Researcher: The target is acyl-coenzyme A thioesterase THEM4 from Bacillales: MNRELMELFDQCTKNATEEELSALESLLLGFHKRQTGQNSSYIGGLLHMERQITADECILTVPLSQIVNNPLGILHGGITATIIDSAMGTLAASLLPEGFGAVTTQLNIHYLAVGKGEYVTCRATIDHKGTKSMVLSADVLRSDGRKIAQATGSFFIIEKKNVNN

The starting minibinder is: SAEAGRNIGAYLREVRKRANPEAREEFQRLVRQGRAVARRGDGPEEQGELRVLAERMNEALKKMANFTIAPELLIAFLAQ

Predicted complex (target, then binder):
């Protein structure tokens, strides 16, 4: 039944380096976070996202590792974008009443420095909340305090009943 | 504010749908306890108790869904 999965696991581990085994362990732990409900999405679990929500901001922290790096050993710009979108989306959803959600319509990102160190922290804030749309800002800092990105984003407010249309 | 407390409550209901049952039950117990404190009054004693409960709620939220909520927002939620 699970023979193919066990064979794949053996292939991944039998000649793996210490760094590769550490990456595999991190991926499995992240997958398990989604299984247990500790993270609500596989992306959130796999990236080990932790969030703090206030009335007007969301702070999202992601540990850095080779899983999120590009070939140069620098945090992938697309992963930075995923972190920003997740922080903004979390805040936007937390500001809406029952039955409503927010969908990303625009994301503009300025990449200011390389992502490296132990972790990054994204802080999303609300700039404007209208009846049909929201505008948010975010910045992303390395664990040493250096800003690596600055962003703005736009979101439409939708009724959840209409999301399947 | 009251609106912020209601909105975070709606968000928490979505988070709880996928949460670990044991962590969800612990969180709900703390919510009931905190609402009882809030109903007693809003003086310094109640605010102190609510802040302690908010810290415990955040410990449960970390286990439940790997996030925390600012204590003042949790207290607004409990005052509903």
């Amino acid at each position: 039944m699970n023979r193919e999965l066990m064979e794949l696991f053996d292939q991944c581990t039998k000649n793996a380096t210490e760094e590769e085994l550490s990456a595999l362990e991190s991926l499995l732990l992240g997958f398990h976070k989604r299984q247990t409900g500790q993270n609500s999405s596989y992306i959130g679990g796999l990236l080990h996202m932790e969030r703090q929500i206030t009335a007007d901001e969301c702070i999202l922290t992601v540990p850095l590792s080779q899983i999120v790096n590009n070939p140069l050993g620098i945090l992938h710009g697309g992963i930075t974008a995923t972190i920003i979108d997740s922080a903004m989306g979390t805040l936007a959803a937390s500001l809406l009443p029952e039955g409503f959600g927010a969908v990303t319509t625009q994301l503009n990102i300025h990449y200011l420095a390389v992502g490296k160190g132990e972790y990054v922290t994204c802080r999303a804030t609300i700039d404007h909340k209208g009846t049909k749309s929201m505008v948010l800002s975010a910045d992303v800092l390395r664990s040493d305090g250096r800003k690596i990105a600055q962003a703005t984003g736009s979101f439409f407010i939708i009724e959840k009943k209409n999301v399947n249309n | 504010s009251a609106e912020a407390g209601r909105n975070i409550g709606a968000y928490l209901r979505e988070v709880r749908k996928r949460a670990n049952p044991e962590a969800r039950e612990e969180f709900q117990r703390l919510v009931r306890q905190g609402r009882a404190v809030a109903r007693r009054g809003d003086g310094p004693e109640e605010q102190g108790e609510l802040r302690v409960l908010a810290e415990r709620m955040n410990e449960a939220l970390k286990k439940m869904a790997n996030f925390t909520i600012a204590p003042e927002l949790l207290i607004a939620f409990l005052a509903q």

Modeller: All structures and effects on binding here are a prediction model's guesses, presumably reasonable ones, rather than measurements.

Researcher: What does the binder mutation Met64 to Ser do?

Modeller: It makes the design more likely to bind, by the model. Either side chain in helix 3 only grazes the target's Gly37 and Gln38. Nearby, binder Lys62 trades a backbone hydrogen bond to target Gln38 for a salt bridge with Glu50, so the benefit may be indirect. This variant becomes the parent, the design that further mutations build on.

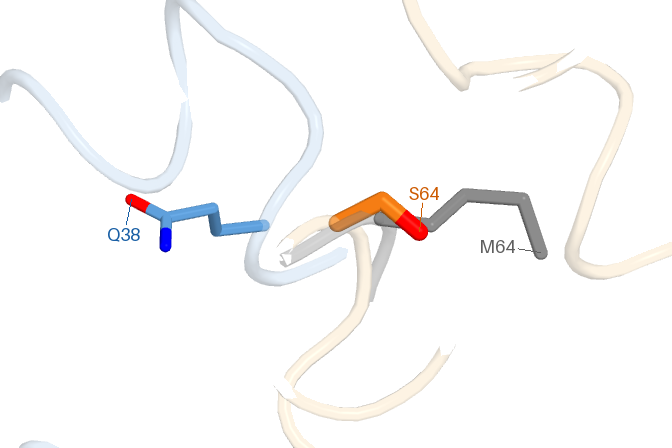
Met64 to Ser near target Gln38, with the old side chain gray, the new one orange and the target's residues blue. The close-ups each come from a single predicted structure, whose polar contacts are dashed; the description keeps to bonds found in a majority of the models.

Researcher: How about Asn7 to Asp, Ile8 to Val and Ile69 to Pro together?

Modeller: The model finds binding far less likely and cannot place the binder reliably. In the parent's helix 1, Asn7 hydrogen-bonds to the backbone of target Leu95 and rests against Leu95 and Leu96, while both isoleucines make only faint contact. A charge beside those leucines, or a proline in the binder's strand, could be responsible, but this trial cannot separate the mutations.

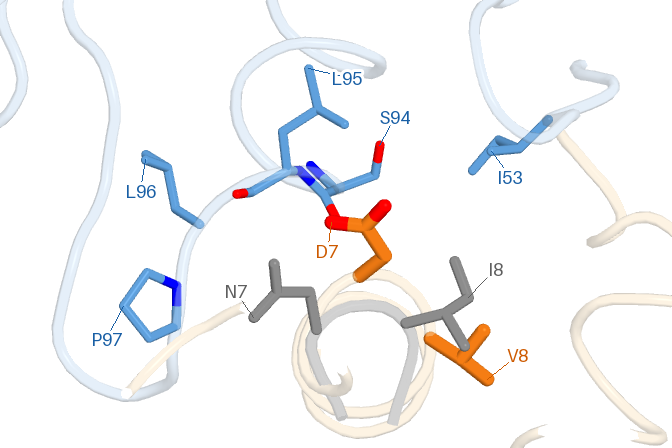
Asn7 to Asp and Ile8 to Val, overlaid on the parent's pose near target Ile53, Ser94, Leu95 and Leu96.

Researcher: And Asn66 to Ile?

Modeller: That variant is far less likely to bind, by the model, and has no convincing position on the target. In a binder loop, Asn66 touches target Gln38, hydrogen-bonds to Asn39 and pairs backbones with Arg51. Isoleucine lacks the polar amide, and its branching may suit the loop poorly.

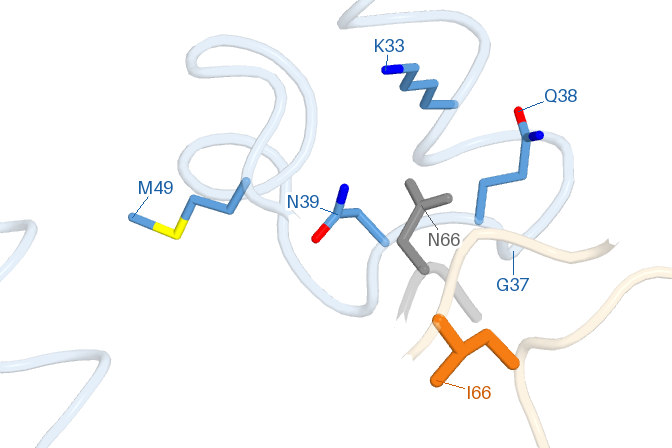
Asn66 to Ile beside target Gln38, Asn39 and Met49.

Researcher: What happens with Asn7 to Ser, Ser64 to Thr and Leu73 to Phe?

Modeller: Predicted binding becomes far less likely, with no dependable complex to inspect. The mutations alter Asn7's contact point at the target's leucines, the light touch of Ser64, and the place where Leu73, in helix 4, meets target Thr54 and Ala55. Any could contribute.

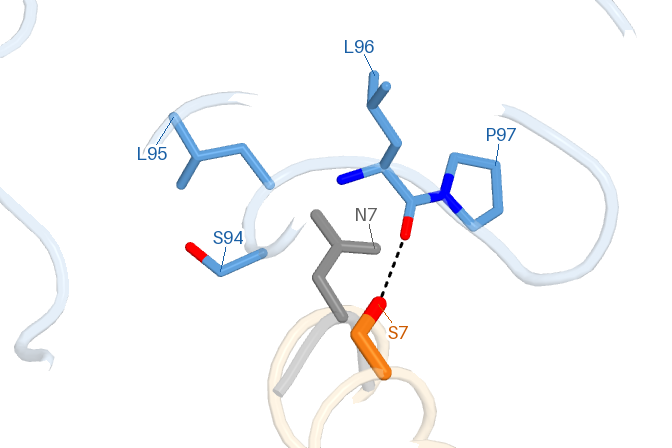
Asn7 to Ser beside target Ser94, Leu95, Leu96 and Pro97.

Researcher: What about Ala10 to Ile?

Modeller: By the model, it is far less likely to bind, and its placement is uncertain. Ala10, in helix 1, lies against target Glu98, where there is probably little room for a branched side chain. The parent still carries only Met64 to Ser.

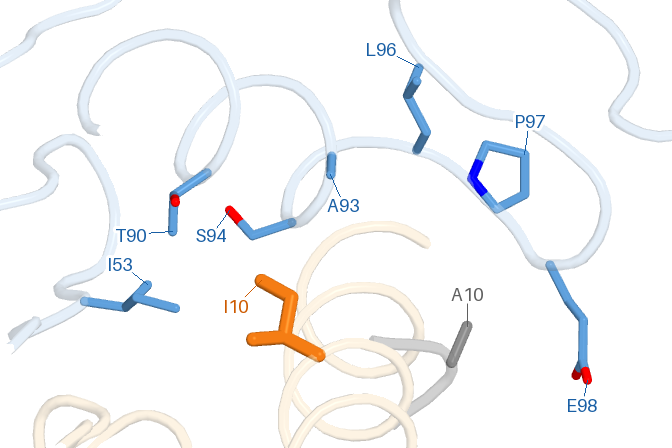
Ala10 to Ile, overlaid on the parent's pose near target Ala93, Pro97 and Glu98.

Researcher: How does Arg56 to Ala fare?

Modeller: Its modelled chance of binding is about the same. Neither residue at this helix 3 position keeps contact with the target. Binder Ser64 gains a backbone hydrogen bond with target Gln38, to no evident benefit, and the parent stays.

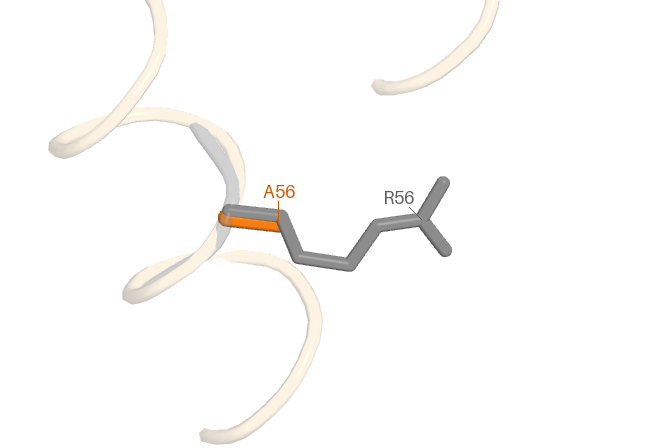
Arg56 to Ala, with no target residue close enough to show.

Researcher: And Phe67 to Ile?

Modeller: This design is far more likely to bind, by the model, and becomes the parent. On the binder's strand, Phe67 presses against target Arg51 and Ile53, whereas isoleucine only brushes them. Meanwhile, binder Tyr11 gains contact with target Thr90, and binder Ile69 settles against target Ile53. Isoleucine favors strand geometry, and its smaller size may let its neighbors fit closer.

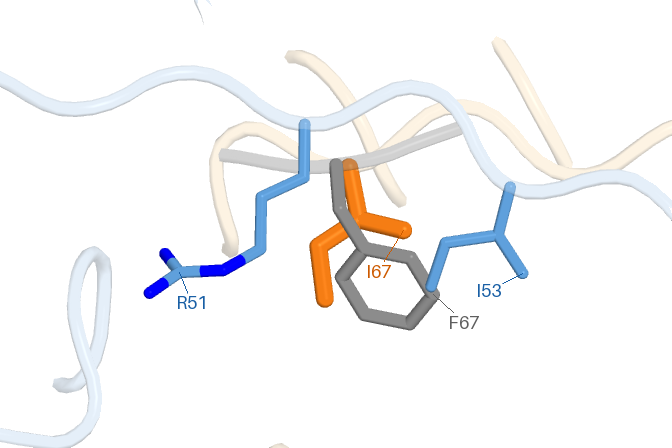
Phe67 to Ile next to target Arg51 and Ile53.

Researcher: What does Tyr11 to Gln do?

Modeller: It leaves the design far less likely to bind in the prediction. From helix 1, Tyr11 covers target Ile53, Thr90, Ala93 and Ser94. Glutamine reaches only Ile53, and binder Ile69 loses its packing there too. A flexible polar chain seems a poor substitute for the broad ring, despite added contacts at binder Asn66 and Ile67.

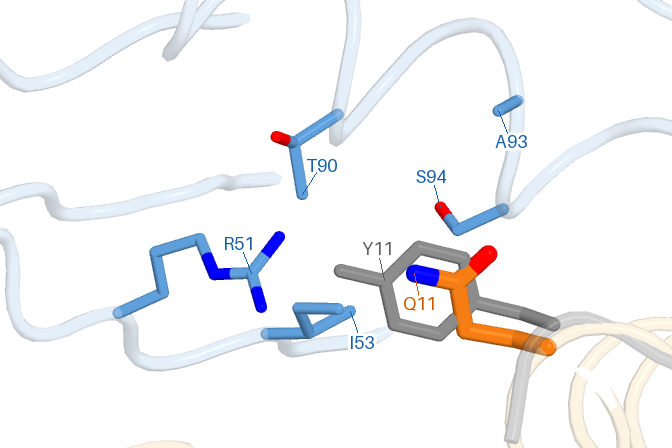
Tyr11 to Gln among target Ile53, Thr90, Ala93 and Ser94.

Researcher: How about Arg16 to Met?

Modeller: The model rates it about as likely to bind as the parent, which is kept. Neither side chain at this helix 1 position holds on to the target. Elsewhere, binder Arg18 shifts from target Arg34 to Ser40, and binder Leu73 leaves target Ala55, with little apparent effect.

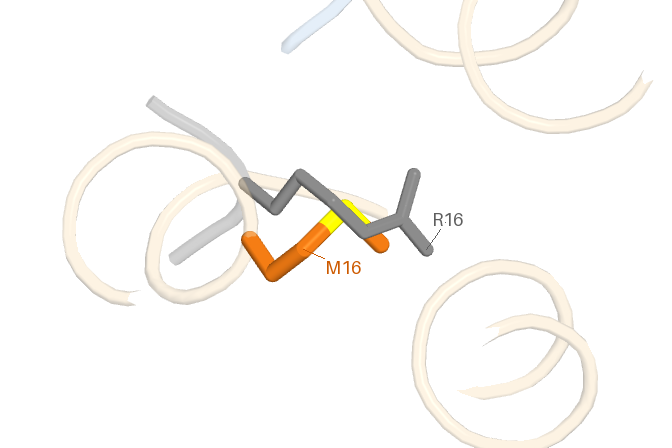
Arg16 to Met, with no target residue near enough to draw.

Researcher: What if Arg16 to Met comes with Arg18 to Tyr and Ile69 to Val?

Modeller: The combination is more likely to bind, by the model, and all three enter the parent. Binder Arg18, in helix 1, puts a positive charge beside target Arg34. Tyrosine removes that repulsion while lying against Arg34 and Ser40. Val69 touches target Ile53 more lightly than isoleucine, binder Ile67 gains packing against target Arg51, and some hydrogen bonds to target Gln38 and Asn39 go. Charge relief is plausible, and Met16 alone changes little, but neither Tyr18 nor Val69 is isolated.

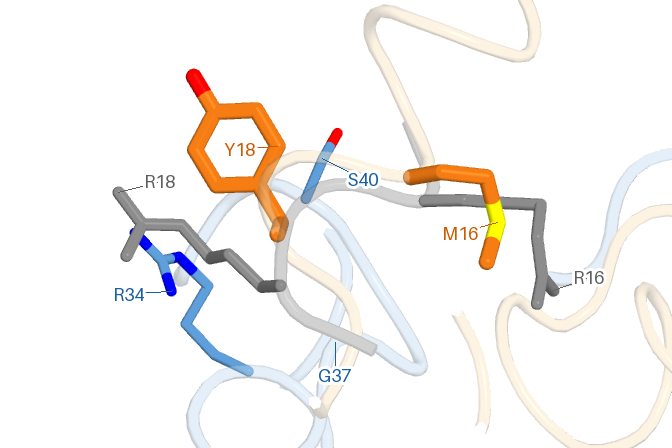
Arg18 to Tyr and Arg16 to Met, with target Arg34, Gly37 and Ser40.

Researcher: And Tyr11 to Ile?

Modeller: Binding is far less likely, according to the model. Isoleucine still meets target Ile53, Ala93 and Ser94, though binder Asn7 loses packing against target Leu95 and hydrogen bonds appear elsewhere. These contacts do not explain so large a drop. Together with the glutamine result, it suggests that tyrosine's size and flat shape matter.

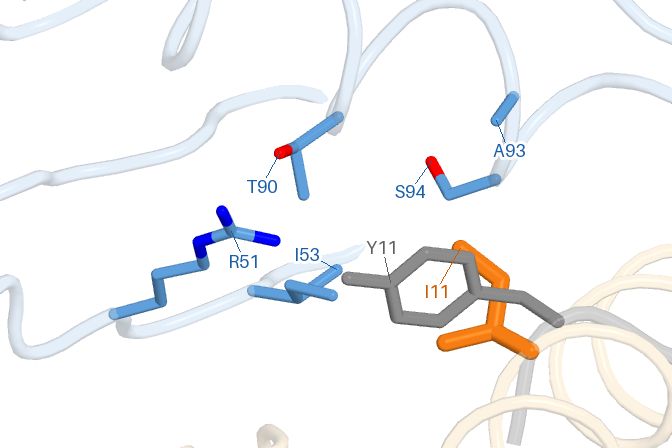
Tyr11 to Ile facing target Ile53, Ala93 and Ser94.

Researcher: What comes of Val69 to Leu?

Modeller: The model makes it less likely to bind, so valine stays. Both skim target Ile53, and binder Asn66 and Leu73 actually gain contacts, which leaves the decline unexplained. Leucine's weaker preference for strands is one possibility.

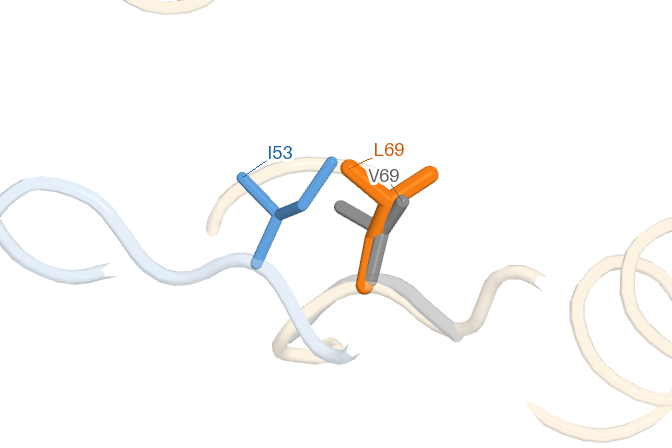
Val69 to Leu beside target Ile53.

Researcher: How does Ala70 to Ile compare?

Modeller: It is less likely to bind than the parent, by the model. This loop position keeps its backbone hydrogen bond with target Ile53 and its contact with Thr54. However, binder Leu73 loses Thr54, and binder Asn66 loses its bond to the backbone of target Gln38. The extra bulk may shift the binder, even as its Ile8 gains contact with target Ile53.

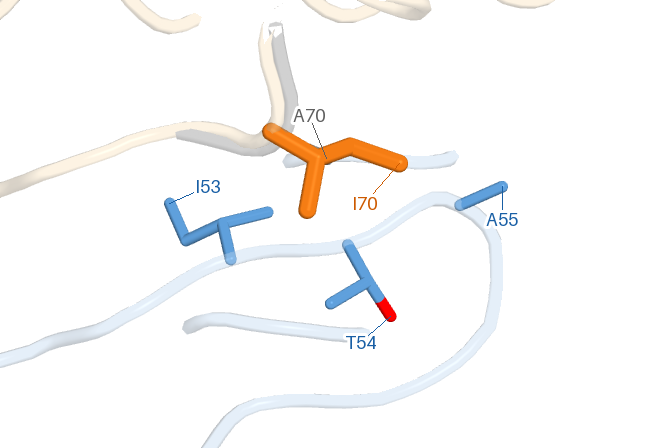
Ala70 to Ile alongside target Ile53, Thr54 and Ala55.

Researcher: What about Asn7 to Thr, Glu14 to Asp and Thr68 to Ile?

Modeller: Together they lower the predicted likelihood of binding. Thr7 still lies against the target's leucines, but hydrogen-bonds to the backbone of Ser94 instead of Leu95. Asp14, in helix 1, forms a salt bridge with target Lys160, which Glu14 hardly reaches. Ile68 preserves the strand's backbone bonds to target Arg51 and Ile53. The new salt bridge evidently does not offset the cost, which cannot be assigned to one mutation.

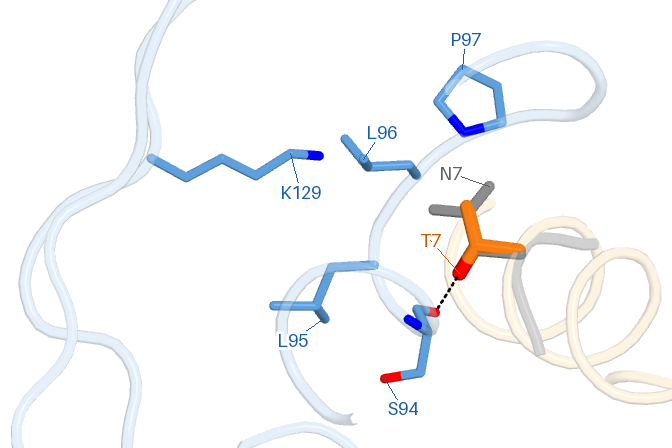
Asn7 to Thr near target Ser94, Leu95 and Leu96.

Researcher: And Asn66 to Val, Thr68 to Trp and Leu73 to His?

Modeller: That design is far less likely to bind, by the model, which finds no trustworthy arrangement for it. In the parent, Asn66 contacts target Gln38, Glu50 and Arg51, Thr68 pairs with the target's strand, and Leu73 leans on target Thr54. Losing Asn66 would fit the earlier isoleucine result, though the other mutations may also disturb this stretch.

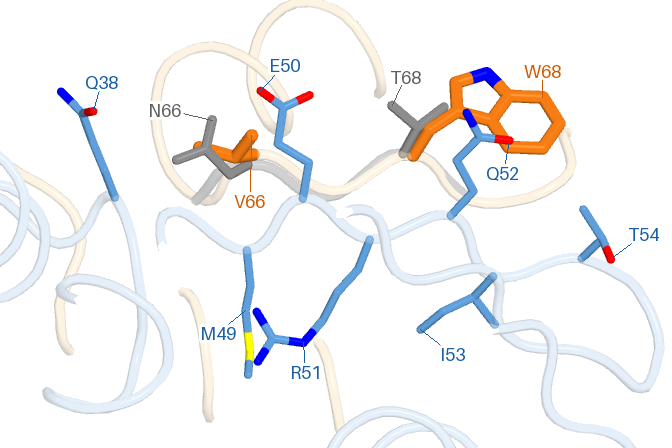
Asn66 to Val and Thr68 to Trp near target Gln38, Glu50, Arg51 and Ile53.

Researcher: Which design ranks highest overall?

Modeller: The one carrying Arg16 to Met, Arg18 to Tyr, Met64 to Ser, Phe67 to Ile and Ile69 to Val. By the model, it is far more likely to bind than the start, and its interface is confidently predicted.

Its sequence is: SAEAGRNIGAYLREVMKYANPEAREEFQRLVRQGRAVARRGDGPEEQGELRVLAERMNEALKKSANITVAPELLIAFLAQ

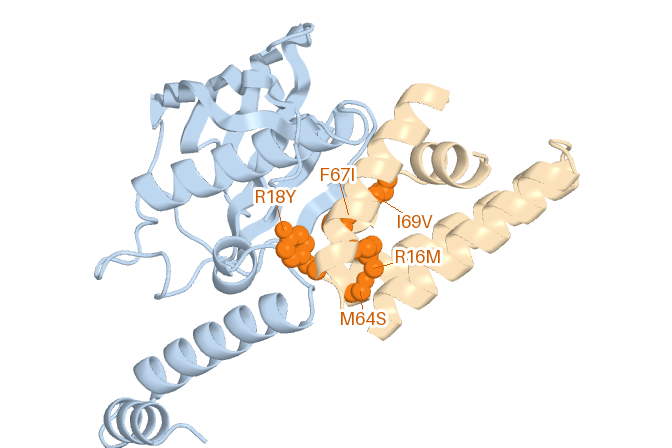
The final complex, with the target pale blue, the binder pale orange and side chains that differ from the start as orange spheres.

Researcher: What does this target want from a binder?

Modeller: The predictions favor a short strand and its flanking loops, with binder positions 66, 68 and 70 bonding to the backbone of target Arg51 and Ile53. Along this stretch they prefer polar Asn66, isoleucine over phenylalanine at 67, valine over leucine at 69, and small Ala70. Nearby, they favor serine over methionine at 64, with binder Lys62 pairing with target Glu50.

On helix 1, they favor aromatic Tyr11 across target Ile53, Ala93 and Ser94, and small Ala10 beside target Glu98, which also forms a salt bridge with binder Arg13. Asn7 at the backbone of target Leu95, uncharged Tyr18 beside target Arg34 and, on helix 4, Leu73 against target Thr54 also look suitable, though that evidence comes from combined mutations.

The predictions argue against adding bulk at binder positions 10 and 70, putting a branched hydrophobic residue at 66, or giving up the ring at 11.